A binder at this site has to cover a patch of small and branched hydrophobic side chains, mostly on helices, while accommodating the lysines, glutamines and exposed backbone around it. The target is a NifU N-terminal domain-containing protein from Pseudomonadota, of the NIF system for iron-sulfur cluster assembly. The binder is a 112-residue nanobody.

Target sequence: MIDQLYQKAILKHAAAAIGHGAVDPADRHLTVHNPLCGDRITVSLTLEGEKISSFAHKTKACVLCQASASILAESIVNETHESLEIVYQNLKSGLSDKQLTEWPEDKWRALHIFQPVSDHKNRFTCVTLPFEATLKALNGDKS

Starting nanobody: EVQLVESGGGLVQAGGSLRLSCVASGISVSEMDVAWYRQPPGNERDWVATIADLGTAEADSVKGRFTVSRDNAKNTLYLQMNSLEPEDTATYYCWDFRHDIWGQGTLVTVSS

The predicted pose of the binder on its target:
């Protein structure tokens, strides 16, 4: 029952596909692969000062990565490299510690739907890949 | 080359049933995670249902009426649509989001 609620939420976010597409022209653009499962994501974004002003992703990936990318796209506008790094580190530690239920900001609370993934270390990267790709793009990495 | 081809659409009276097919070539349906979308005339695409390794889910508007399934022997995904309503009228698409491949769509028209 609890697992079915998480499953439905993950599938609904993946299907929402918020931000699927591309930003053109983009200030940052990067494609990242997960070599463990073959997931691939391309992120594109624009900046106004230090803040992300627009964001898109093109995801060829499992449902976990698709849901994560959609949640990221829904909430990333106006984040900075530094603030997004904090969200990413909280996501990683929450997966490792099996504690994804406490988020300081309401907009990232949706990430708690990945709580069941905490039991499957081989799937952690599926959830974190969209954040990793975006942070690498913000760091200046090139495809 | 990988292709998805939808079929099974058509004209049906309200209360009727249709089964849509999404036939894959160049890839096994067992390697796919698929969402069905529909685009009503003049509107954006709406999510209908998903079948993935995690399981299946349906949009609230179709829950209890639509079922997704997969047939590995025929390399085909199905969307079974029961108790059809005029608001179900749309072009229906299958999307393999694992590989980012869309079909061309099949038109379903539900008349009262």
């Amino acid at each position: 029952m609890i697992d079915q609620l998480y499953q439905k939420a993950i599938l609904k976010h993946a299907a929402a596909a918020i931000g699927h597409g591309a930003v053109d022209p983009a200030d940052r653009h990067l494609t990242v692969h997960n070599p463990l499962c073959g997931d691939r994501i391309t992120v594109s974004l624009t900046l106004e000062g230090e803040k992300i002003s627009s964001f898109a992703h093109k995801t060829k990936a499992c449902v976990l990565c698709q849901a994560s990318a959609s949640i990221l796209a829904e909430s990333i506008v106006n984040e900075t490299h530094e603030s997004l790094e904090i969200v990413y580190q909280n996501l990683k530690s929450g997966l490792s510690d099996k504690q994804l239920t406490e988020w300081p900001e309401d907009k990232w609370r949706a990430l708690h739907i990945f709580q069941p993934v905490s039991d499957h270390k081989n799937r952690f990267t599926c959830v974190t890949l969209p954040f990793e790709a975006t942070l690498k793009a913000l760091n200046g990495d090139k495809s | 080359e990988v292709q998805l081809v939808e079929s099974g659409g058509g004209l049906v009276q309200a209360g009727g049933s249709l089964r849509l097919s999404c036939v894959a070539s160049g890839i096994s349906v067992s390697e796919m995670d698929v969402a069905w979308y529909r685009q009503p005339p003049g509107n954006e695409r709406d999510w209908v249902a998903t079948i993935a390794d995690l399981g299946t889910a349906e949009a609230d508007s179709v829950k209890g009426r639509f079922t997704v399934s997969r047939d590995n022997a025929k390399n085909t995904l199905y969307l079974q649509m029961n108790s059809l309503e005029p608001e179900d009228t749309a072009t229906y698409y299958c999307w393999d989001f694992r590989h980012d491949i869309w079909g061309q769509g099949t038109l379903v028209t539900v008349s009262s």

Nothing here has been measured: both structures and binding effects are computed predictions. Each variant is made from the best design so far, called the reference, and compared with it. Numbering runs sequentially along each chain and follows no antibody scheme.

What does Leu54→Ile do in CDR2, where the leucine rests against target Gln7, Ile10 and Val63?

Result: A large predicted gain makes this variant the reference. Isoleucine keeps target Ile10 and Val63 and trades Gln7 for Ile2 and Leu11, while binder Asp33 comes against Val63. Since the two side chains are isomers, the benefit probably comes from a shape better matched to this hydrophobic patch.

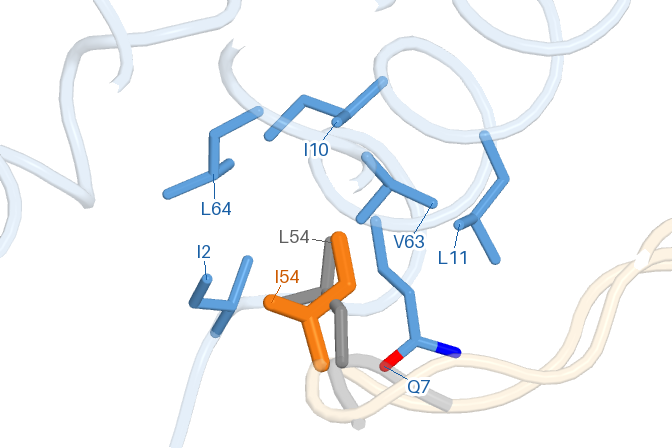
Leu54→Ile near target Ile2, Ile10, Leu11 and Val63, with the old side chain gray, the new one orange and target residues blue. Here and below, any dashes link polar atoms that lie close in one sampled model; the text counts only contacts that most of the models share.

How does Ile54→Ser/Glu58→Asp fare in CDR2? Ile54 occupies that hydrophobic patch, while Glu58 only grazes target Lys8.

Result: The variant ranks lower. The nanobody adopts a different pose, with no steady partner for Ser54 and a hydrogen bond from the Asp58 backbone to target His20. Lost hydrophobic contact is a plausible cause, though the two substitutions cannot be separated.

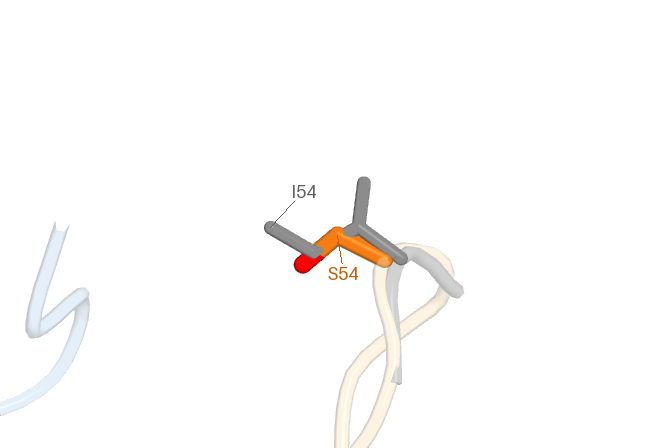
Ile54→Ser, with the old binder overlaid on the new pose and no target residue near enough to draw.

What follows from Asp33→Gly/Asp100→Tyr? In CDR1, Asp33 touches target Val63 and hydrogen-bonds to its backbone; in CDR3, Asp100 hydrogen-bonds to target His20 and lies against Lys60.

Result: The pair is predicted to be neutral, and the reference stands. Tyr100 contacts target His20 and Thr59, hydrogen-bonding to the Thr59 backbone and Gln66. Gly33 has no lasting contact, and binder Asp53 loses its salt bridge to target Arg123, so gains and losses may cancel.

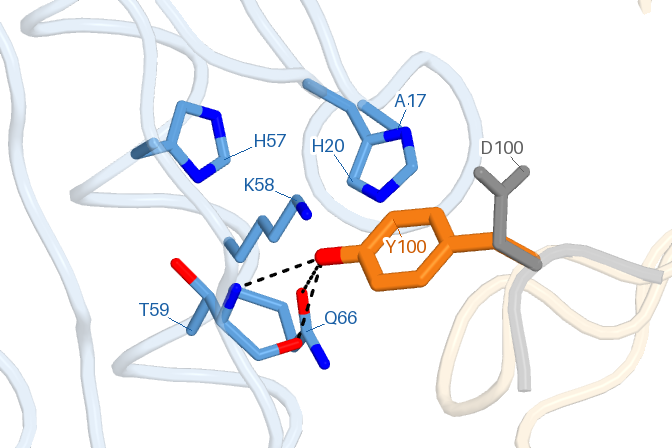
Asp100→Tyr near target His20, Thr59 and Gln66, with the old binder overlaid on the new pose.

Where does Ala35→Val/Phe97→Val rank? Ala35 in CDR1 has no steady target contact, whereas Phe97 in CDR3 meets target Ala14, Ala15, Val63 and Gln66.

Result: It ranks higher, and both substitutions are carried forward. Val35 reaches target Ala15, while Val97 retains Val63 and Gln66, including a hydrogen bond from its backbone to the latter. Binder Arg98 gains a backbone hydrogen bond with target Ala61. Two compact side chains may cover this surface more comfortably than one bulky ring.

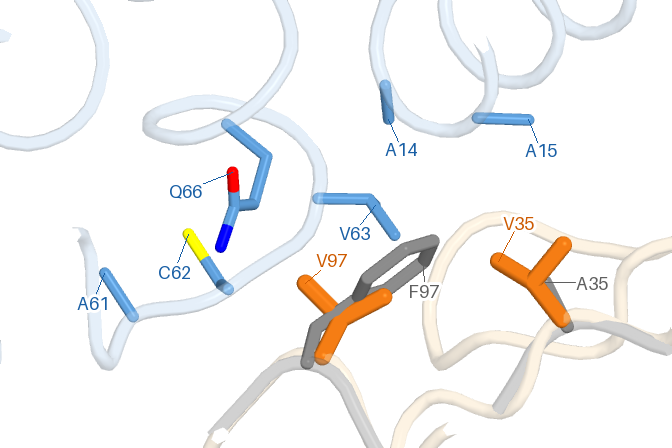
Ala35→Val/Phe97→Val beside target Ala14, Ala15, Val63 and Gln66.

What is the effect of Asp33→Gln/Val97→Arg? Both old residues touch target Val63, and Val97 also meets Gln66.

Result: The pair is predicted to diminish binding sharply. Gln33 hydrogen-bonds to target Gln66 and the Ala61 backbone, and Arg97 to Thr59 and the Ala14 backbone. However, binder Tyr37 and Ala52 lose hydrophobic contacts and Asp53 its salt bridge. The new bonds probably cannot repay this disruption and the cost of removing water from polar groups.

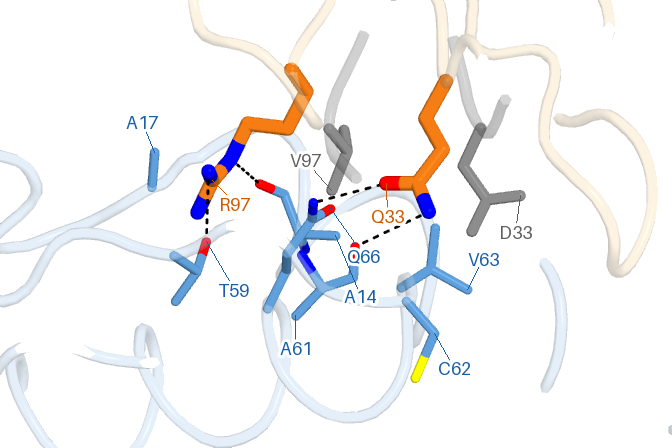
Asp33→Gln/Val97→Arg among target Ala14, Thr59, Ala61 and Gln66.

How does Val29→Ala/Val97→Met compare? Val29 in CDR1 has no regular target partner, and Val97 sits against target Val63 and Gln66.

Result: The variant is predicted to boost binding and becomes the reference. Met97 keeps those contacts, adds target Ala14 and forms a backbone-to-backbone hydrogen bond with Ala61. Ala29 still has no partner, so methionine's flexible reach is a plausible explanation, although its contribution is not isolated here.

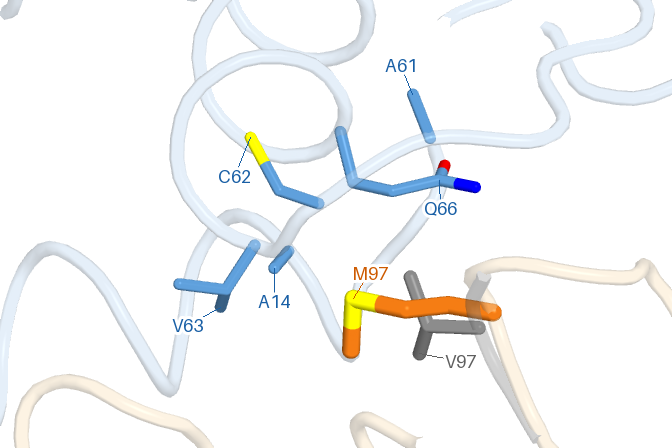
Val97→Met with target Ala14, Ala61, Val63 and Gln66.

What happens with Met97→Phe alone, which restores the starting residue where methionine spans target Ala14, Val63 and Gln66?

Result: This substitution is predicted to be deleterious. The ring still touches target Val63 and Gln66, but loses Ala14 and the backbone hydrogen bonds to Ala61 and Gln66. A flexible chain seems to let CDR3 settle more closely than a rigid ring does.

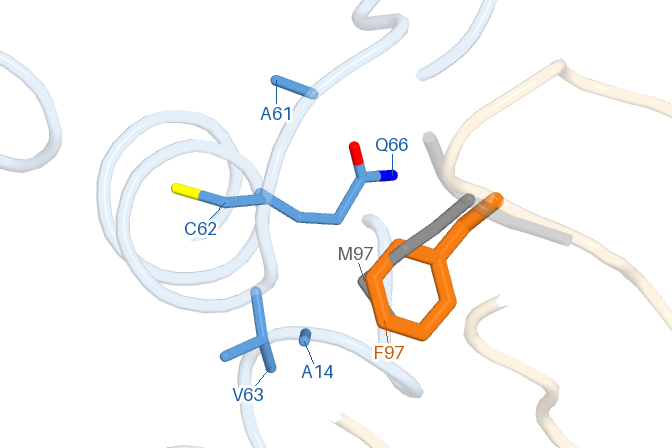
Met97→Phe beside target Ala14, Ala61, Val63 and Gln66.

What comes of Ile54→Val/Arg98→Gly? Ile54 now touches target Gln7, Ile10, Leu11 and Val63. Arg98 in CDR3 lies along target Ala61 and Cys62, near the like charge of Arg123.

Result: The predicted loss is large. Val54 retains only target Leu11 and Val63, and Gly98 scarcely reaches Lys60 and Ala61. Shortening both side chains removes contact surface, which apparently outweighs any relief from charge repulsion.

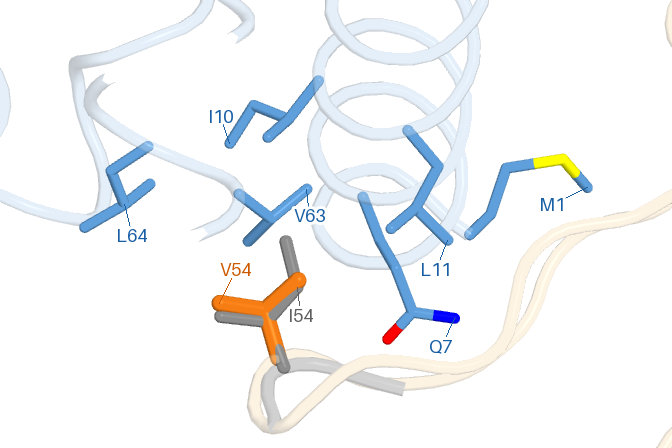
Ile54→Val near target Gln7, Ile10, Leu11 and Val63.

How does the interface respond to Gly55→Tyr, at a CDR2 glycine that only brushes target Gln7 and Leu11?

Result: The variant ranks far worse. Tyr55 leans on target Gln7, but binder Ile54 loses that same contact, Trp47 parts from target Lys8, and the Asp53 salt bridge disappears. Glycine may permit a loop shape or close approach that a side chain obstructs.

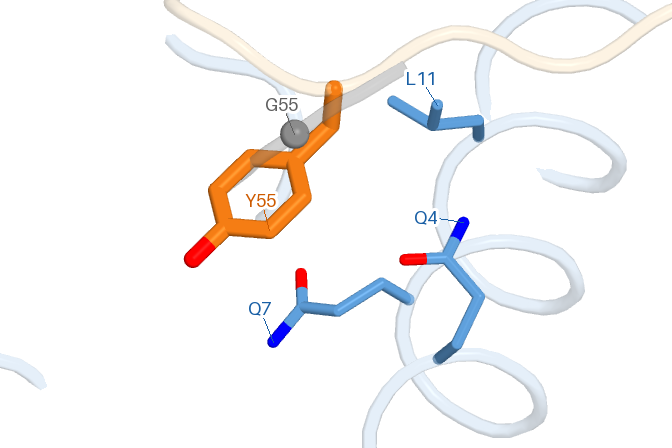
Gly55→Tyr alongside target Gln4, Gln7 and Leu11.

What does Ile54→Thr/Thr56→Gln change? Ile54 covers the target patch around Ile10 and Leu11, and the Thr56 backbone hydrogen-bonds to target Gln7.

Result: Binding is predicted to diminish. Thr54 hydrogen-bonds to target Gln7 and keeps Val63 but gives up Ile10 and Leu11, while Gln56 loses the backbone bond and only skims Leu11. Polar bonding seems a poor replacement for hydrophobic coverage, although either substitution could contribute.

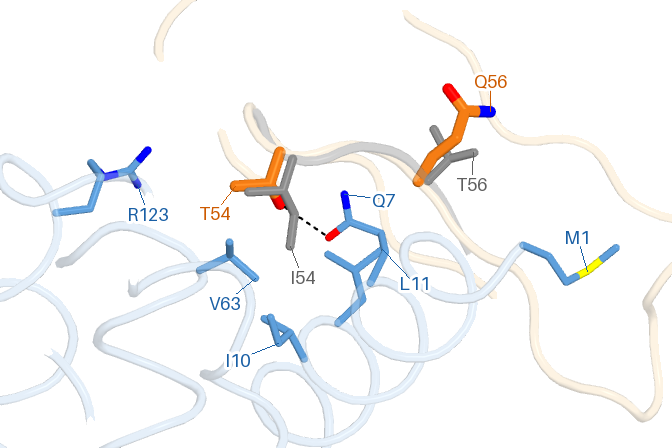
Ile54→Thr/Thr56→Gln with target Gln7, Ile10, Leu11 and Val63.

Where does Gly55→Ser/His99→Phe rank? Both old residues make only glancing contact, Gly55 with target Gln7 and Leu11, and His99 in CDR3 with target Lys60.

Result: It ranks far lower. Neither new side chain gains a substantial contact, and binder Trp47, Asp53 and Ile54 suffer the same losses as with Tyr55. That repetition suggests a need for glycine at 55, without excluding a cost from Phe99.

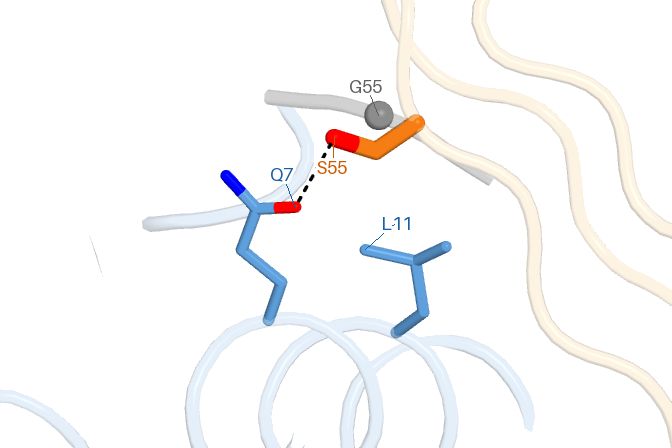
Gly55→Ser next to target Gln7 and Leu11.

What about Thr56→Ser, which removes a methyl group from a residue whose backbone hydrogen-bonds to target Gln7?

Result: The ranking is essentially unchanged, and the reference keeps threonine. Ser56 makes the same bond, and binder Ile54 picks up target Leu64. The methyl group probably matters little because the interaction runs through the backbone.

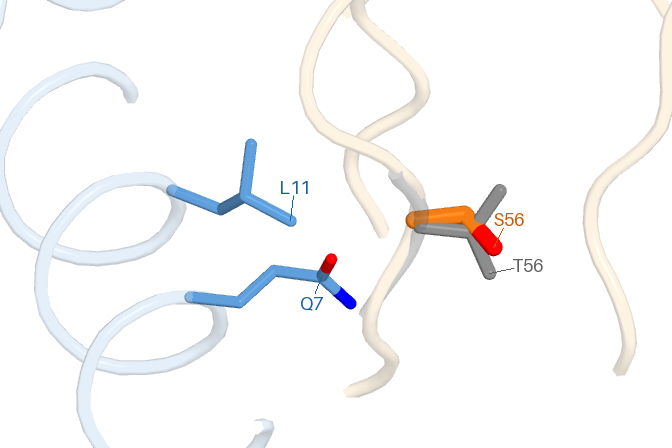
Thr56→Ser near target Gln7 and Leu11.

How does Met97→Phe/Arg98→Lys fare? Met97 contacts target Ala14, Val63 and Gln66 and bonds to the Ala61 backbone, while Arg98 covers target Ala61 and Cys62.

Result: This pair brings a predicted loss. Phe97 again lacks target Ala14 and the Ala61 bond, and Lys98 only grazes Lys60 and Ala61. Positive charge alone does not seem to reproduce arginine's contacts, but phenylalanine ranks lower by itself, so lysine's share is uncertain.

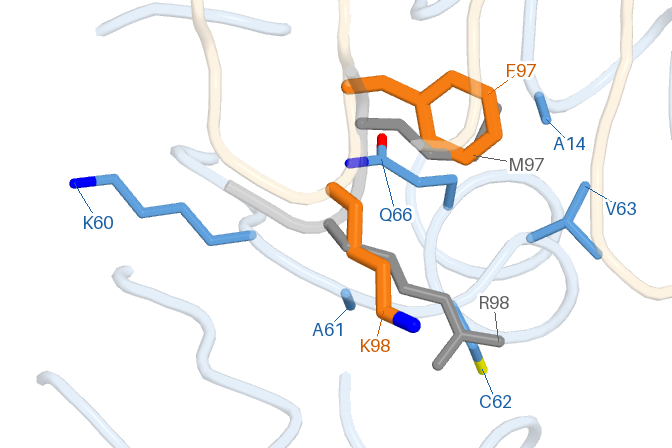
Met97→Phe/Arg98→Lys among target Ala14, Lys60, Ala61, Cys62 and Val63.

What follows from Ala52→Asp/Arg98→Phe? Ala52 in CDR2 sits against target Val63, and Arg98 against target Ala61 and Cys62.

Result: The combination is predicted to be strongly deleterious. The complex cannot be modelled reliably, so contacts offer no explanation. A carboxylate pressed against a valine would be costly, but that remains conjecture.

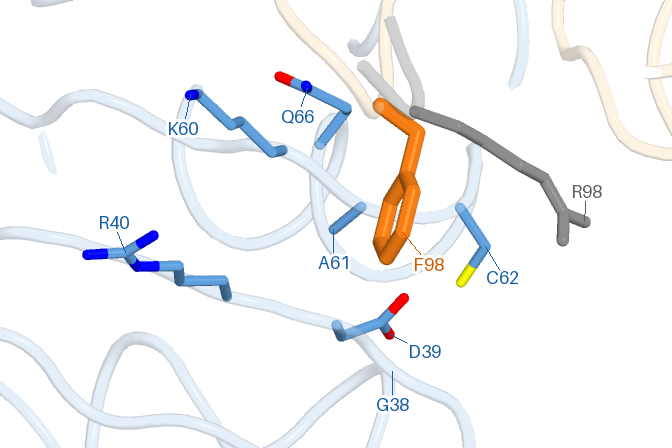
Arg98→Phe near target Asp39, Ala61 and Cys62, with the variant overlaid on the earlier design's pose.

What does Thr50→Lys do in CDR2, where the threonine touches target Leu11?

Result: The variant ranks worse. Lys50 keeps target Leu11, adds Ala14 and Ala15, and hydrogen-bonds to Gln66. Meanwhile, binder framework residues Tyr37 and Trp47 lose packing against target Ala15 and Lys8, respectively, and the Asp53 salt bridge breaks. The long, charged chain may win its contacts by displacing its neighbors.

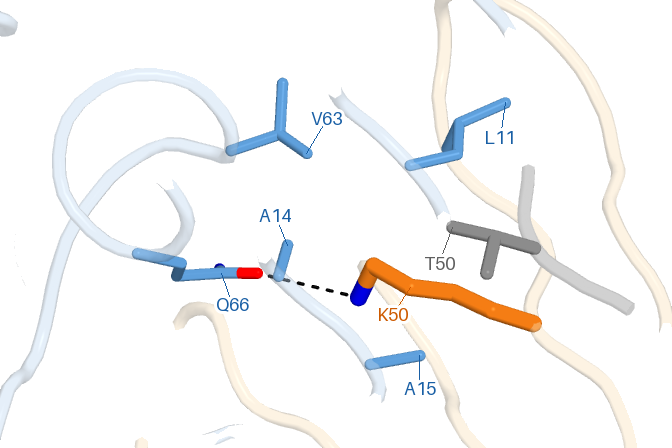
Thr50→Lys beside target Leu11, Ala14, Ala15 and Gln66.

How does Thr56→Tyr/Asp100→Tyr compare? Thr56 bonds through its backbone to target Gln7, and Asp100 rests against target Lys60.

Result: The pair is predicted to diminish binding. Both interactions survive, and Tyr100 adds contact and a hydrogen bond with target His20, although binder Trp95 leaves target Ala17. These contacts do not clearly explain the outcome.

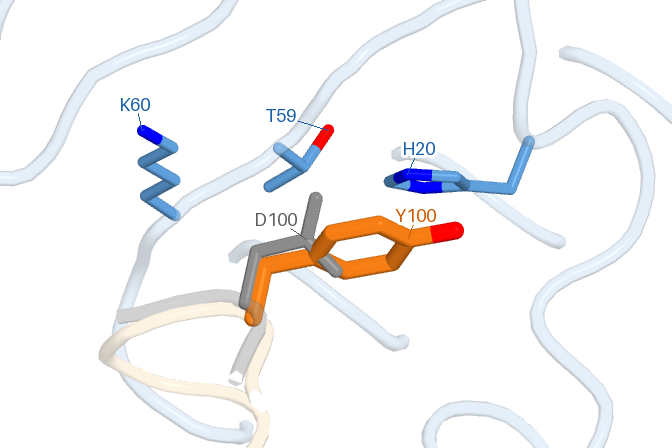
Asp100→Tyr with target His20, Thr59 and Lys60.

What is the effect of Asp33→Ser/Ala57→Ser? Asp33 hydrogen-bonds to the target backbone at Val63, and Ala57 in CDR2 nestles against target Lys8 and Leu11.

Result: A large loss is predicted. Ser57 keeps alanine's contacts, but Ser33 has no steady partner, and binder Tyr37, Trp47 and Glu58 all lose interactions with the target helix. Serine may be too short to anchor position 33, although the neutral variant containing Gly33 shows that losing this bond is not always decisive.

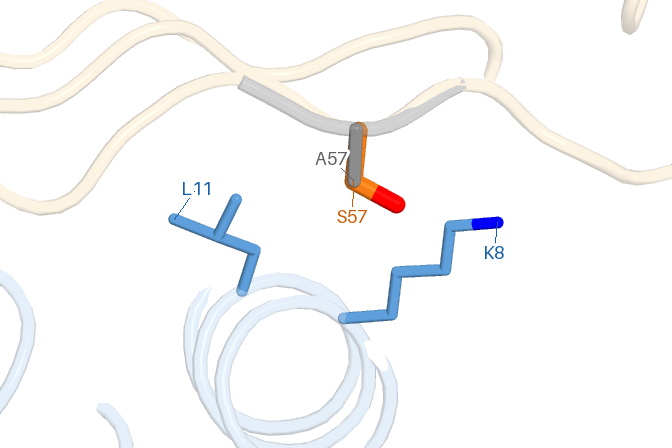
Ala57→Ser against target Lys8 and Leu11.

The best design overall is Val29→Ala/Ala35→Val/Leu54→Ile/Phe97→Met. It ranks far higher than the starting nanobody, and its interface is predicted with confidence.

Final nanobody: EVQLVESGGGLVQAGGSLRLSCVASGISASEMDVVWYRQPPGNERDWVATIADIGTAEADSVKGRFTVSRDNAKNTLYLQMNSLEPEDTATYYCWDMRHDIWGQGTLVTVSS

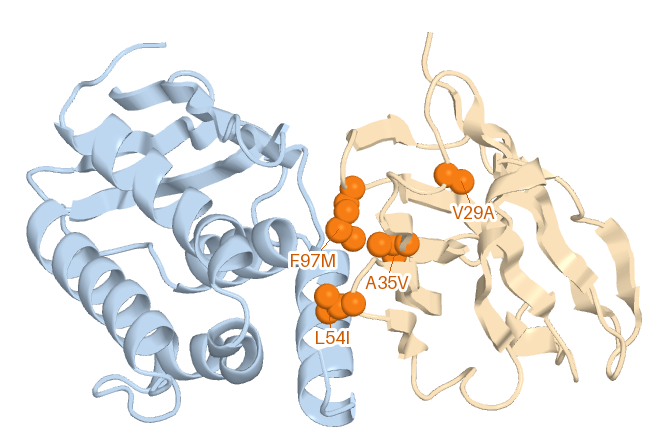
The final complex, with the target pale blue, the binder pale orange and side chains that differ from the start as orange spheres.

For this target, the predictions favor closely fitted hydrophobic side chains in CDR2 and CDR3. The clearest preferences are isoleucine at binder position 54, over target Ile10, Leu11 and Val63, and flexible methionine at 97, across target Ala14, Val63 and Gln66. Binder Val35, Tyr37, Trp47 and a compact Thr50 cover the neighboring helix, and glycine is favored at 55. Evidence from paired substitutions more tentatively supports keeping binder Asp33 for its hydrogen bond, Ala52 against target Val63, and Arg98 along target Ala61 and Cys62. Binder position 56 accepts threonine or serine.

The predictions disfavor smaller or polar residues at binder position 54, a side chain at 55, a ring at 97, and long, charged residues at 50 or 97. Added hydrogen bonds are no assurance of a predicted gain, especially when they come at the expense of existing packing or the salt bridge between binder Asp53 and target Arg123.